Student: Which surface of the target, a VOC family protein from Chloroflexota, does this 88-residue minibinder cover?
Target: MREDGMQVKGLTWLGLRTTQFEEMVKFFRDVMGMQPIRDDPEIAGFQLTNGTQLELYRPEEPFHAFFTTGPVVAFWVDDVDAARATMEAAGIEFIGPIQRAGKTRWNHFRAPDGTVFEILSRADEES
Starting binder: MFIKDPEYEAYTAYIKRKIKGKGERIYIAILYKNKKTGELILKAREYYKGKLIKSEVSDFSEDDIKFIIDYFNKEFPDEPFDKDNLIL

Computed backbone of the complex, before any changes:
Amino acid sequence: MREDGMQVKGLTWLGLRTTQFEEMVKFFRDVMGMQPIRDDPEIAGFQLTNGTQLELYRPEEPFHAFFTTGPVVAFWVDDVDAARATMEAAGIEFIGPIQRAGKTRWNHFRAPDGTVFEILSRADEES
Amino acid sequence: MFIKDPEYEAYTAYIKRKIKGKGERIYIAILYKNKKTGELILKAREYYKGKLIKSEVSDFSEDDIKFIIDYFNKEFPDEPFDKDNLIL
């Protein structure tokens, strides 16, 4: 058991910036049969049955412009704040501040080869 | 499109707003808060019927900004956002 919040519990989210947005939406919806949960002008989202989410971004979507190294995978960890501190001490570069939406917290980083990834944590929904 | 200062934390929201007589607007917004000072920086875009109609906060009215900050205060009740600390 790691005390620093770095127990990686799984892959929980995948984000992909694509120049073929409409074609990729059709692919995940119609060929892969994923359940649509978000249909915005520049962002599409799908829910997998195990709770994992997949999001697609148009190139014009500005908050994910750095998604340039292929699909970005989120590693589910207990505590993003603690995990970031540990990873920074190991020399890992983080992109921007920790972000929060609802009870979810996340932060993007570059692996040693420059590949963009994410760490993500969720607070328990109910005590 | 992010703040590199480690003193900030970012909060994101996807906001649907019905405006009387003008239809539904969608905002995609990131609110940065300096954890020590409470200073706020807002990045937001406004869409109407799927088209981008306001791309920078300088395009927003004072009423729009108040609405967005009020939304963030409701969405994150454990985190106060003081509109008077907003840097435009």
């Amino acid at each position: 058991m790691r005390e620093d919040g770095m127990q990686v519990k799984g892959l929980t989210w995948l984000g992909l910036r694509t120049t073929q947005f409409e074609e990729m939406v059709k692919f995940f919806r119609d060929v892969m049969g994923m359940q649509p949960i978000r249909d915005d002008p520049e962002i599409a989202g799908f829910q997998l049955t195990n709770g994992t989410q997949l999001e697609l971004y148009r190139p014009e979507e500005p908050f994910h412009a750095f998604f340039t190294t292929g699909p970005v995978v989120a590693f589910w960890v207990d505590d993003v704040d603690a995990a970031r501190a540990t990873m920074e001490a190991a020399g890992i570069e983080f992109i921007g501040p920790i972000q929060r939406a609802g009870k979810t917290r996340w932060n993007h980083f570059r692996a040693p080869d420059g590949t963009v990834f994410e760490i993500l944590s969720r607070a328990d929904e109910e005590s | 499109m992010f703040i590199k200062d480690p003193e900030y934390e970012a909060y994101t929201a996807y906001i649907k707003r019905k405006i009387k007589g003008k239809g539904e607007r969608i905002y995609i917004a990131i609110l940065y808060k300096n954890k020590k000072t409470g200073e706020l920086i807002l990045k937001a875009r406004e869409y109407y019927k799927g088209k981008l109609i306001k791309s920078e906060v300088s395009d927003f009215s004072e009423d729009d900004i108040k609405f967005i900050i009020d939304y963030f205060n409701k969405e994150f009740p454990d985190e106060p956002f003081d509109k008077d600390n907003l840097i435009l």

Tutor: It lies across the target's strands and loops, covering D40 to E42, E60 to F63, I95 to G102, and W106. Every structure and binding effect here comes from computation, with no experiment behind it. Each variant is compared with the parent, the best design so far.

Student: The binder's Y11, on its first strand, rests against target R100, and I30, on its second, against target F63. How do you rate Y11L/I30L?

Tutor: Harmful, by prediction. The variant has no dependable pose. Leucine lacks tyrosine's flat ring and branches differently from isoleucine, so either swap could spoil the fit.

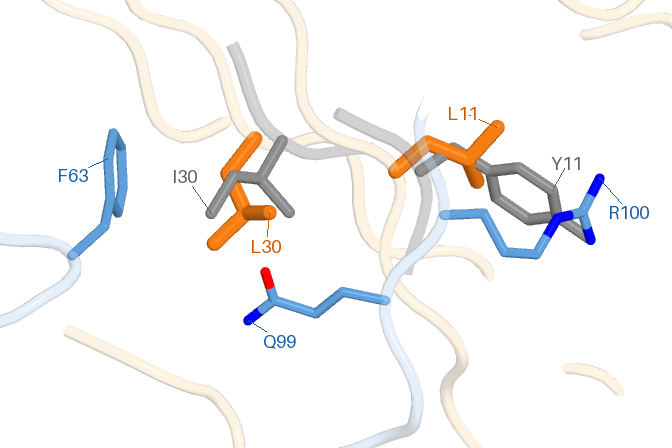
Y11L/I30L near target F63, Q99 and R100, with old side chains gray, new ones orange and target residues blue. Only one of the repeated predictions is pictured each time, with dashes for its possible hydrogen bonds; the text goes by what most predictions agree on, which may be fewer bonds.

Student: Binder loop residue I3 grazes target G96 and P97, and first-strand Y8 grazes P97. Is I3L/Y8W likely to be stickier?

Tutor: No, predicted binding is about unchanged. The new residues remain peripheral, which may explain the tolerance, although binder R45 loses its hydrogen bond to the target's E60 backbone.

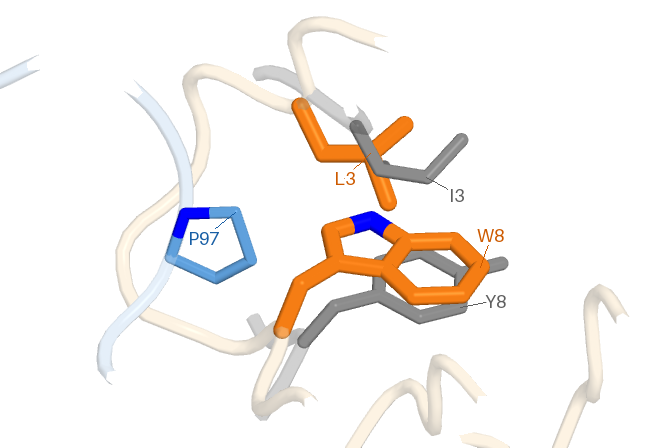
I3L/Y8W beside target P97.

Student: Binder E9, on the first strand, forms a salt bridge with target R105 but sits near the like-charged D81. Third-strand Y47 lies against target P41 and E42, hydrogen bonding to the latter. Can E9K/Y47V out-bind the parent?

Tutor: No, it is predicted to fall short, and its placement is uncertain. Lysine could repel R105, while valine lacks tyrosine's reach and hydroxyl.

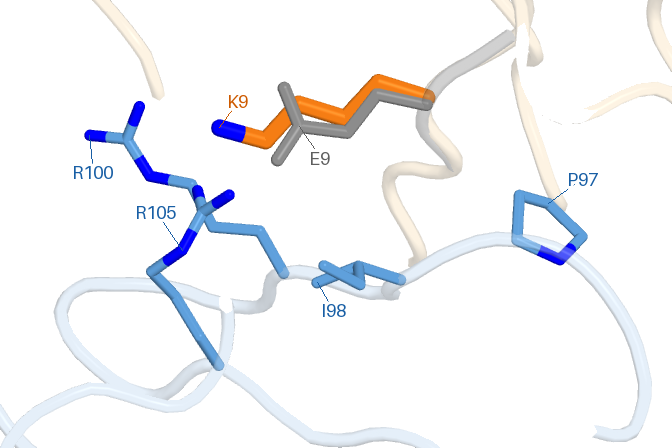
E9K overlaid on the parent's pose, near target R100 and R105.

Student: The binder's next residue, A10, touches target Q99 and makes backbone hydrogen bonds with I98 and R100. Imagine E9D/A10P. How would affinity compare?

Tutor: It is predicted to be lower, with no reliable pose. Proline has no backbone NH and probably disrupts strand pairing, though the shorter aspartate could also matter.

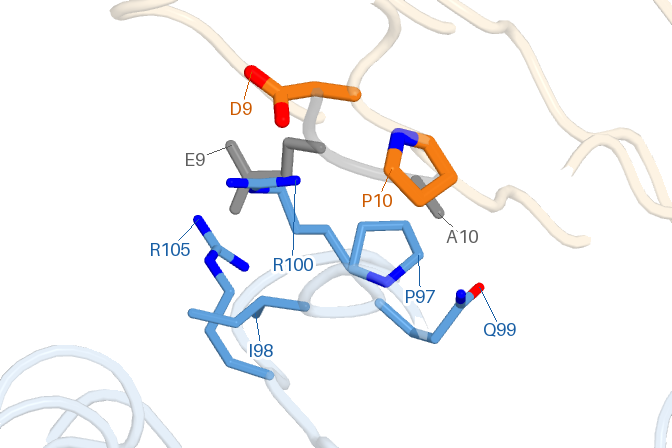
E9D/A10P near target I98, Q99, R100 and R105.

Student: The binder's first-strand Y14 touches and hydrogen bonds to target D40, and its loop residue D78 forms a salt bridge with target R100. Does Y14H/D78E gain or lose affinity?

Tutor: Neither, in the prediction. Histidine can still donate a hydrogen bond and glutamate keeps the charge, but the pose is too uncertain to say those contacts survive.

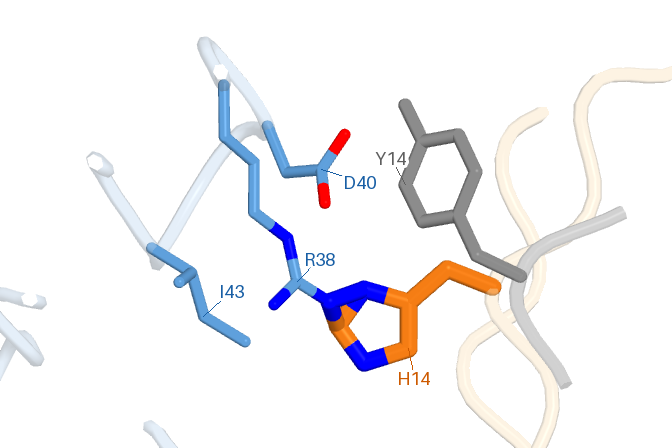
Y14H near target R38, D40 and I43.

Student: F76, in a binder loop, rests on target R100, A101 and G102. Where does F76M rank?

Tutor: Below the parent in predicted binding, without a trustworthy pose. Flexible methionine may cover that stretch less well than a flat ring.

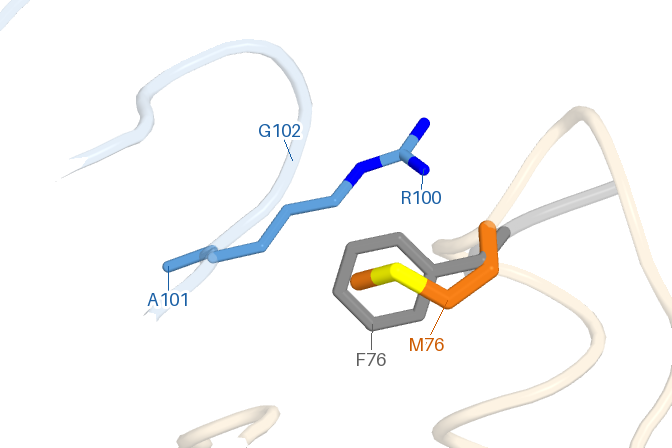
F76M near target R100, A101 and G102.

Student: Binder A10 pairs with the target strand, and second-strand I28 touches target F63. How do you rate A10S/I28K?

Tutor: Most likely harmful, as modelled, and the docking is unclear. Lysine brings charge to a hydrophobic contact, but serine's added polarity could contribute too.

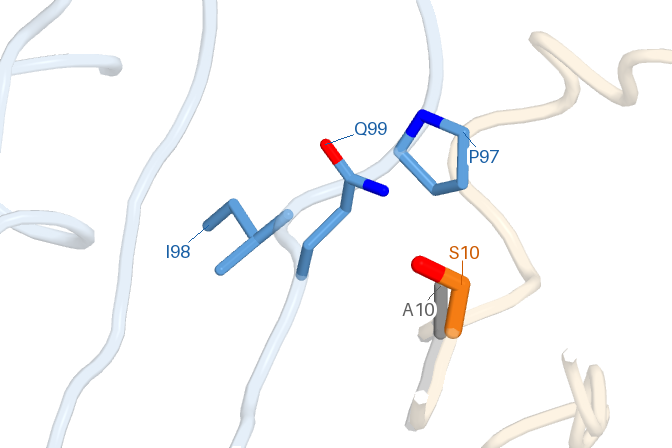
A10S near target P97, I98 and Q99.

Student: Binder loop residue F2 touches target I95 and G96. Third-strand R45 forms a salt bridge with target E42, hydrogen bonds to the E60 backbone and leans on P62. Is F2V/R45E stickier?

Tutor: No, it is expected to be less sticky, and no convincing pose emerges. Glutamate would face an acidic patch, while valine offers less surface than phenylalanine.

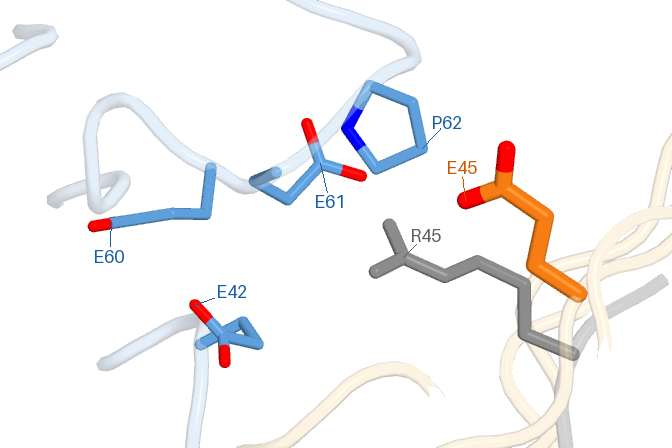
R45E near target E42, E60, E61 and P62.

Student: The binder's terminal M1 lies against target P62 and F63, and Y14 bonds to target D40. Can M1I/Y14T beat the parent?

Tutor: No, it falls short in the prediction, with its position unresolved. Threonine may be too short to reach D40, but the isoleucine's effect cannot be separated out.

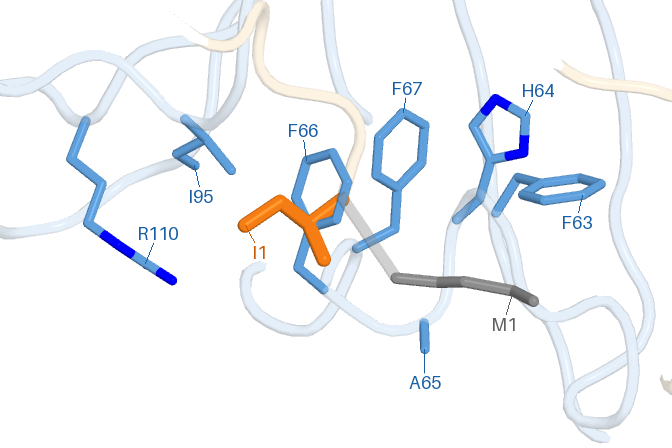
M1I overlaid on the parent's pose, near target F63, F66 and I95.

Student: Back to binder F76, over target R100 to G102. How would affinity compare with only F76L?

Tutor: Lower, by prediction, and again the pose is unreliable. Since methionine also does worse, hydrophobicity alone seems insufficient here, and the aromatic ring probably matters.

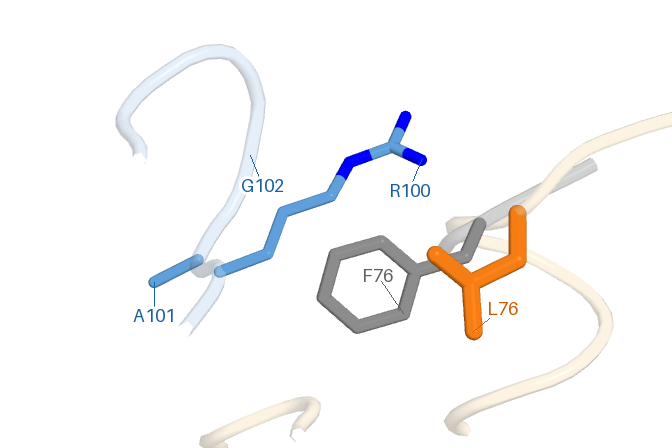
F76L overlaid on the parent's pose, near target R100, A101 and G102.

Student: Does A10V gain or lose affinity, where the binder's alanine sits against target Q99?

Tutor: It loses predicted affinity and has no settled pose. Valine normally suits strands, so crowding is a plausible cause. Every variant replacing this alanine has fared worse, though only this one isolates the position.

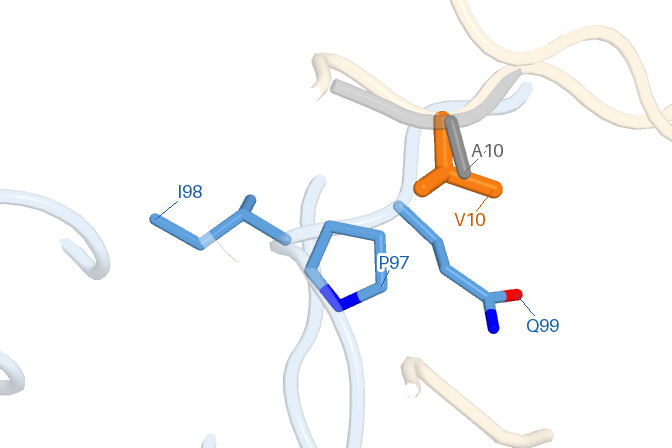
A10V overlaid on the parent's pose, near target P97, I98 and Q99.

Student: Binder E9 pairs with target R105, and binder R45 with target E42. How does E9Y/R45L rank?

Tutor: Below the parent in computed binding, with doubtful placement. Neither new side chain can form a salt bridge, and either loss could be responsible.

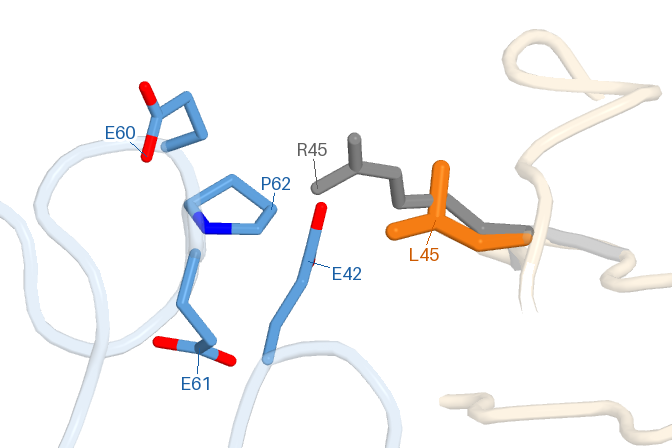
R45L overlaid on the parent's pose, near target E42, E60, E61 and P62.

Student: The binder's first-strand T12 bonds backbone to backbone with target R100 and touches W106. How do you rate T12N?

Tutor: Strongly beneficial, by prediction, so it becomes the parent. Asparagine keeps those contacts and adds a hydrogen bond to target Q99, probably because its amide reaches farther than threonine's hydroxyl. Binder Y14 now touches target R38. Binder E9 loses both its R105 bridge and its unfavorable closeness to D81, and A10 loses its backbone bond to target I98.

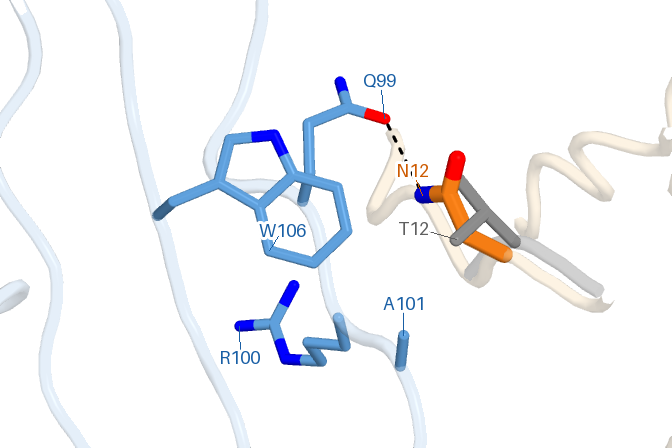
T12N near target Q99, R100, A101 and W106.

Student: P6, in a binder loop, has no lasting contact with the target. Is P6D likely to be stickier?

Tutor: No, predicted binding is about the same, so the parent stays. The aspartate makes no lasting contact either. Neighboring binder D5 gains a salt bridge to target R84 and touches G96, while binder F2 loses a contact with target F66. These changes may offset each other.

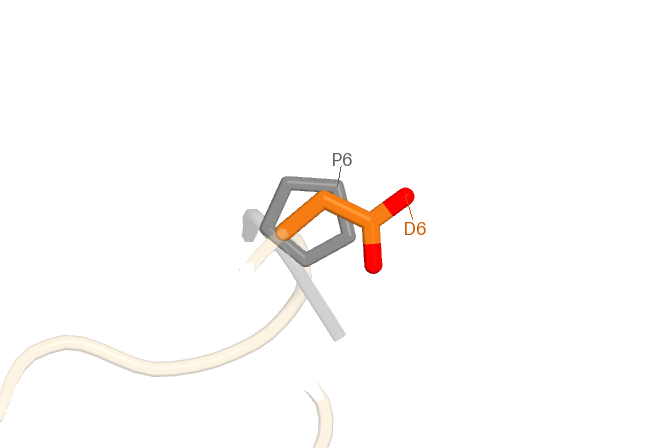
P6D, with no target residue close enough to be drawn.

Student: Binder I28 touches target F63, and loop residue G50 only brushes target P41. Can I28L/G50D out-bind the parent?

Tutor: No, it is predicted to fall far short. Both contacts persist, and binder E9 is near target D81 again, which hardly explains so large a drop. Aspartate might strain a loop suited to glycine, or leucine might fit poorly.

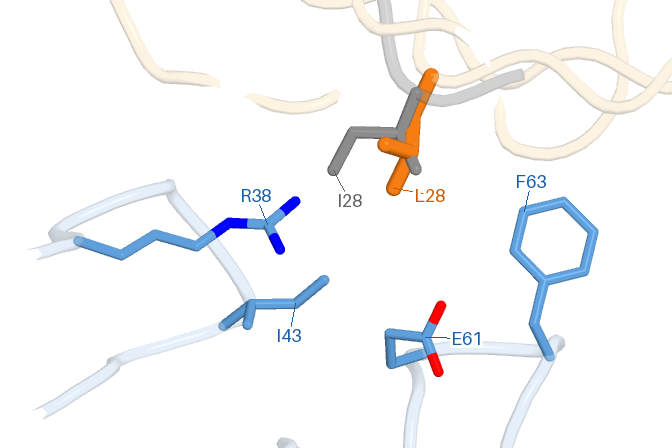
I28L near target R38, I43, E61 and F63.

Student: Imagine only Y8I, where the binder's tyrosine skims target P97. How would affinity compare?

Tutor: It is predicted to be comparable. Isoleucine sits more fully against P97, and binder E9, A10 and D78 regain their bonds to target R105, I98 and R100, respectively. But binder M1 leaves target P62 and F63, and Y14 leaves R38, so the changes may cancel.

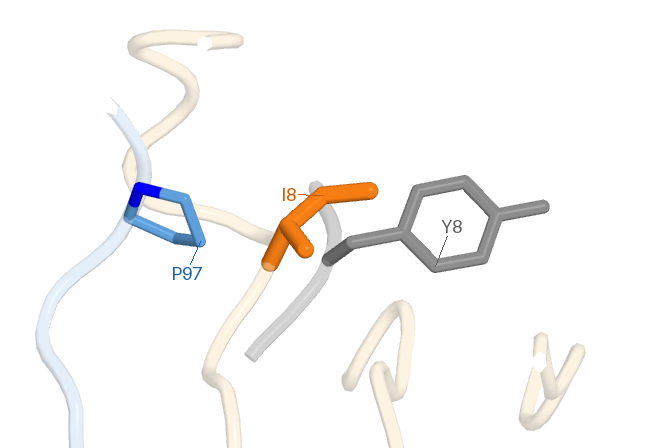
Y8I beside target P97.

Student: In the parent, binder P6 is still clear of the target, and I28 rests on target F63. Does P6D/I28M gain or lose affinity?

Tutor: It gains a great deal of predicted affinity and becomes the parent. D6 still has no lasting contact, but M28 touches target I43 as well as F63. Binder Y47 adds target D40, while M1 loses P62 and F2 loses F66. Since P6D alone ties, methionine probably drives the gain, its longer, unbranched chain spanning a hydrophobic patch. I28M is never tried alone, however, so the swaps may cooperate.

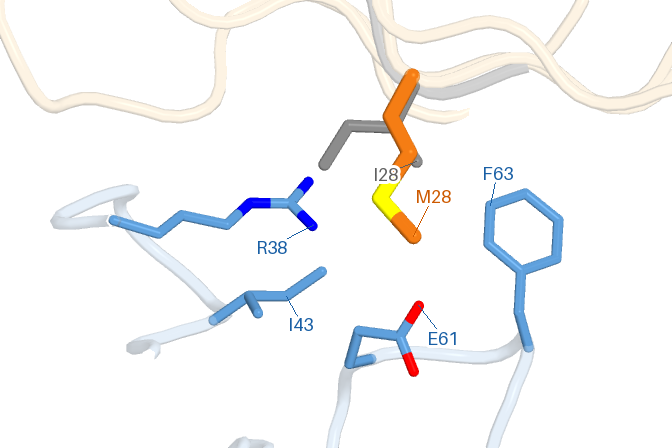
I28M near target R38, I43, E61 and F63.

Student: Which design is best overall?

Tutor: The one carrying P6D/T12N/I28M, with far better predicted binding than the start and a confidently modelled interface.
Final binder: MFIKDDEYEAYNAYIKRKIKGKGERIYMAILYKNKKTGELILKAREYYKGKLIKSEVSDFSEDDIKFIIDYFNKEFPDEPFDKDNLIL

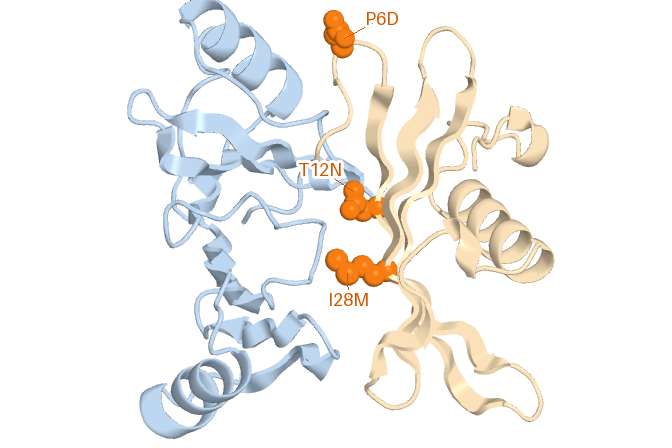
The final complex, with the target pale blue, the binder pale orange and the side chains that differ from the start as orange spheres.

Student: So what does this target want from a binder?

Tutor: The predictions favor a binder strand paired with the target backbone at R100, with a small alanine at 10 and an asparagine at 12 that bonds to target Q99 and touches W106. They favor hydrophobic cover for target I43 and F63, with methionine at binder 28 and I30 also on F63, and an aromatic ring at binder 76 over target R100 to G102.

The best model also has binder Y14, R45 and Y47 meeting the acidic patch at target D40 and E42, binder E9 and Y11 on target R100, and binder D5 paired with target R84. Their individual importance is less certain, since none is changed alone. Binder positions 3, 6 and 8 tolerate the swaps tried.

The predictions argue against valine at binder 10 and methionine or leucine at 76. From paired swaps, they more tentatively discourage proline at 10, lysine at 28, removing the positive charge at 45, and leucine at 28 together with aspartate at 50.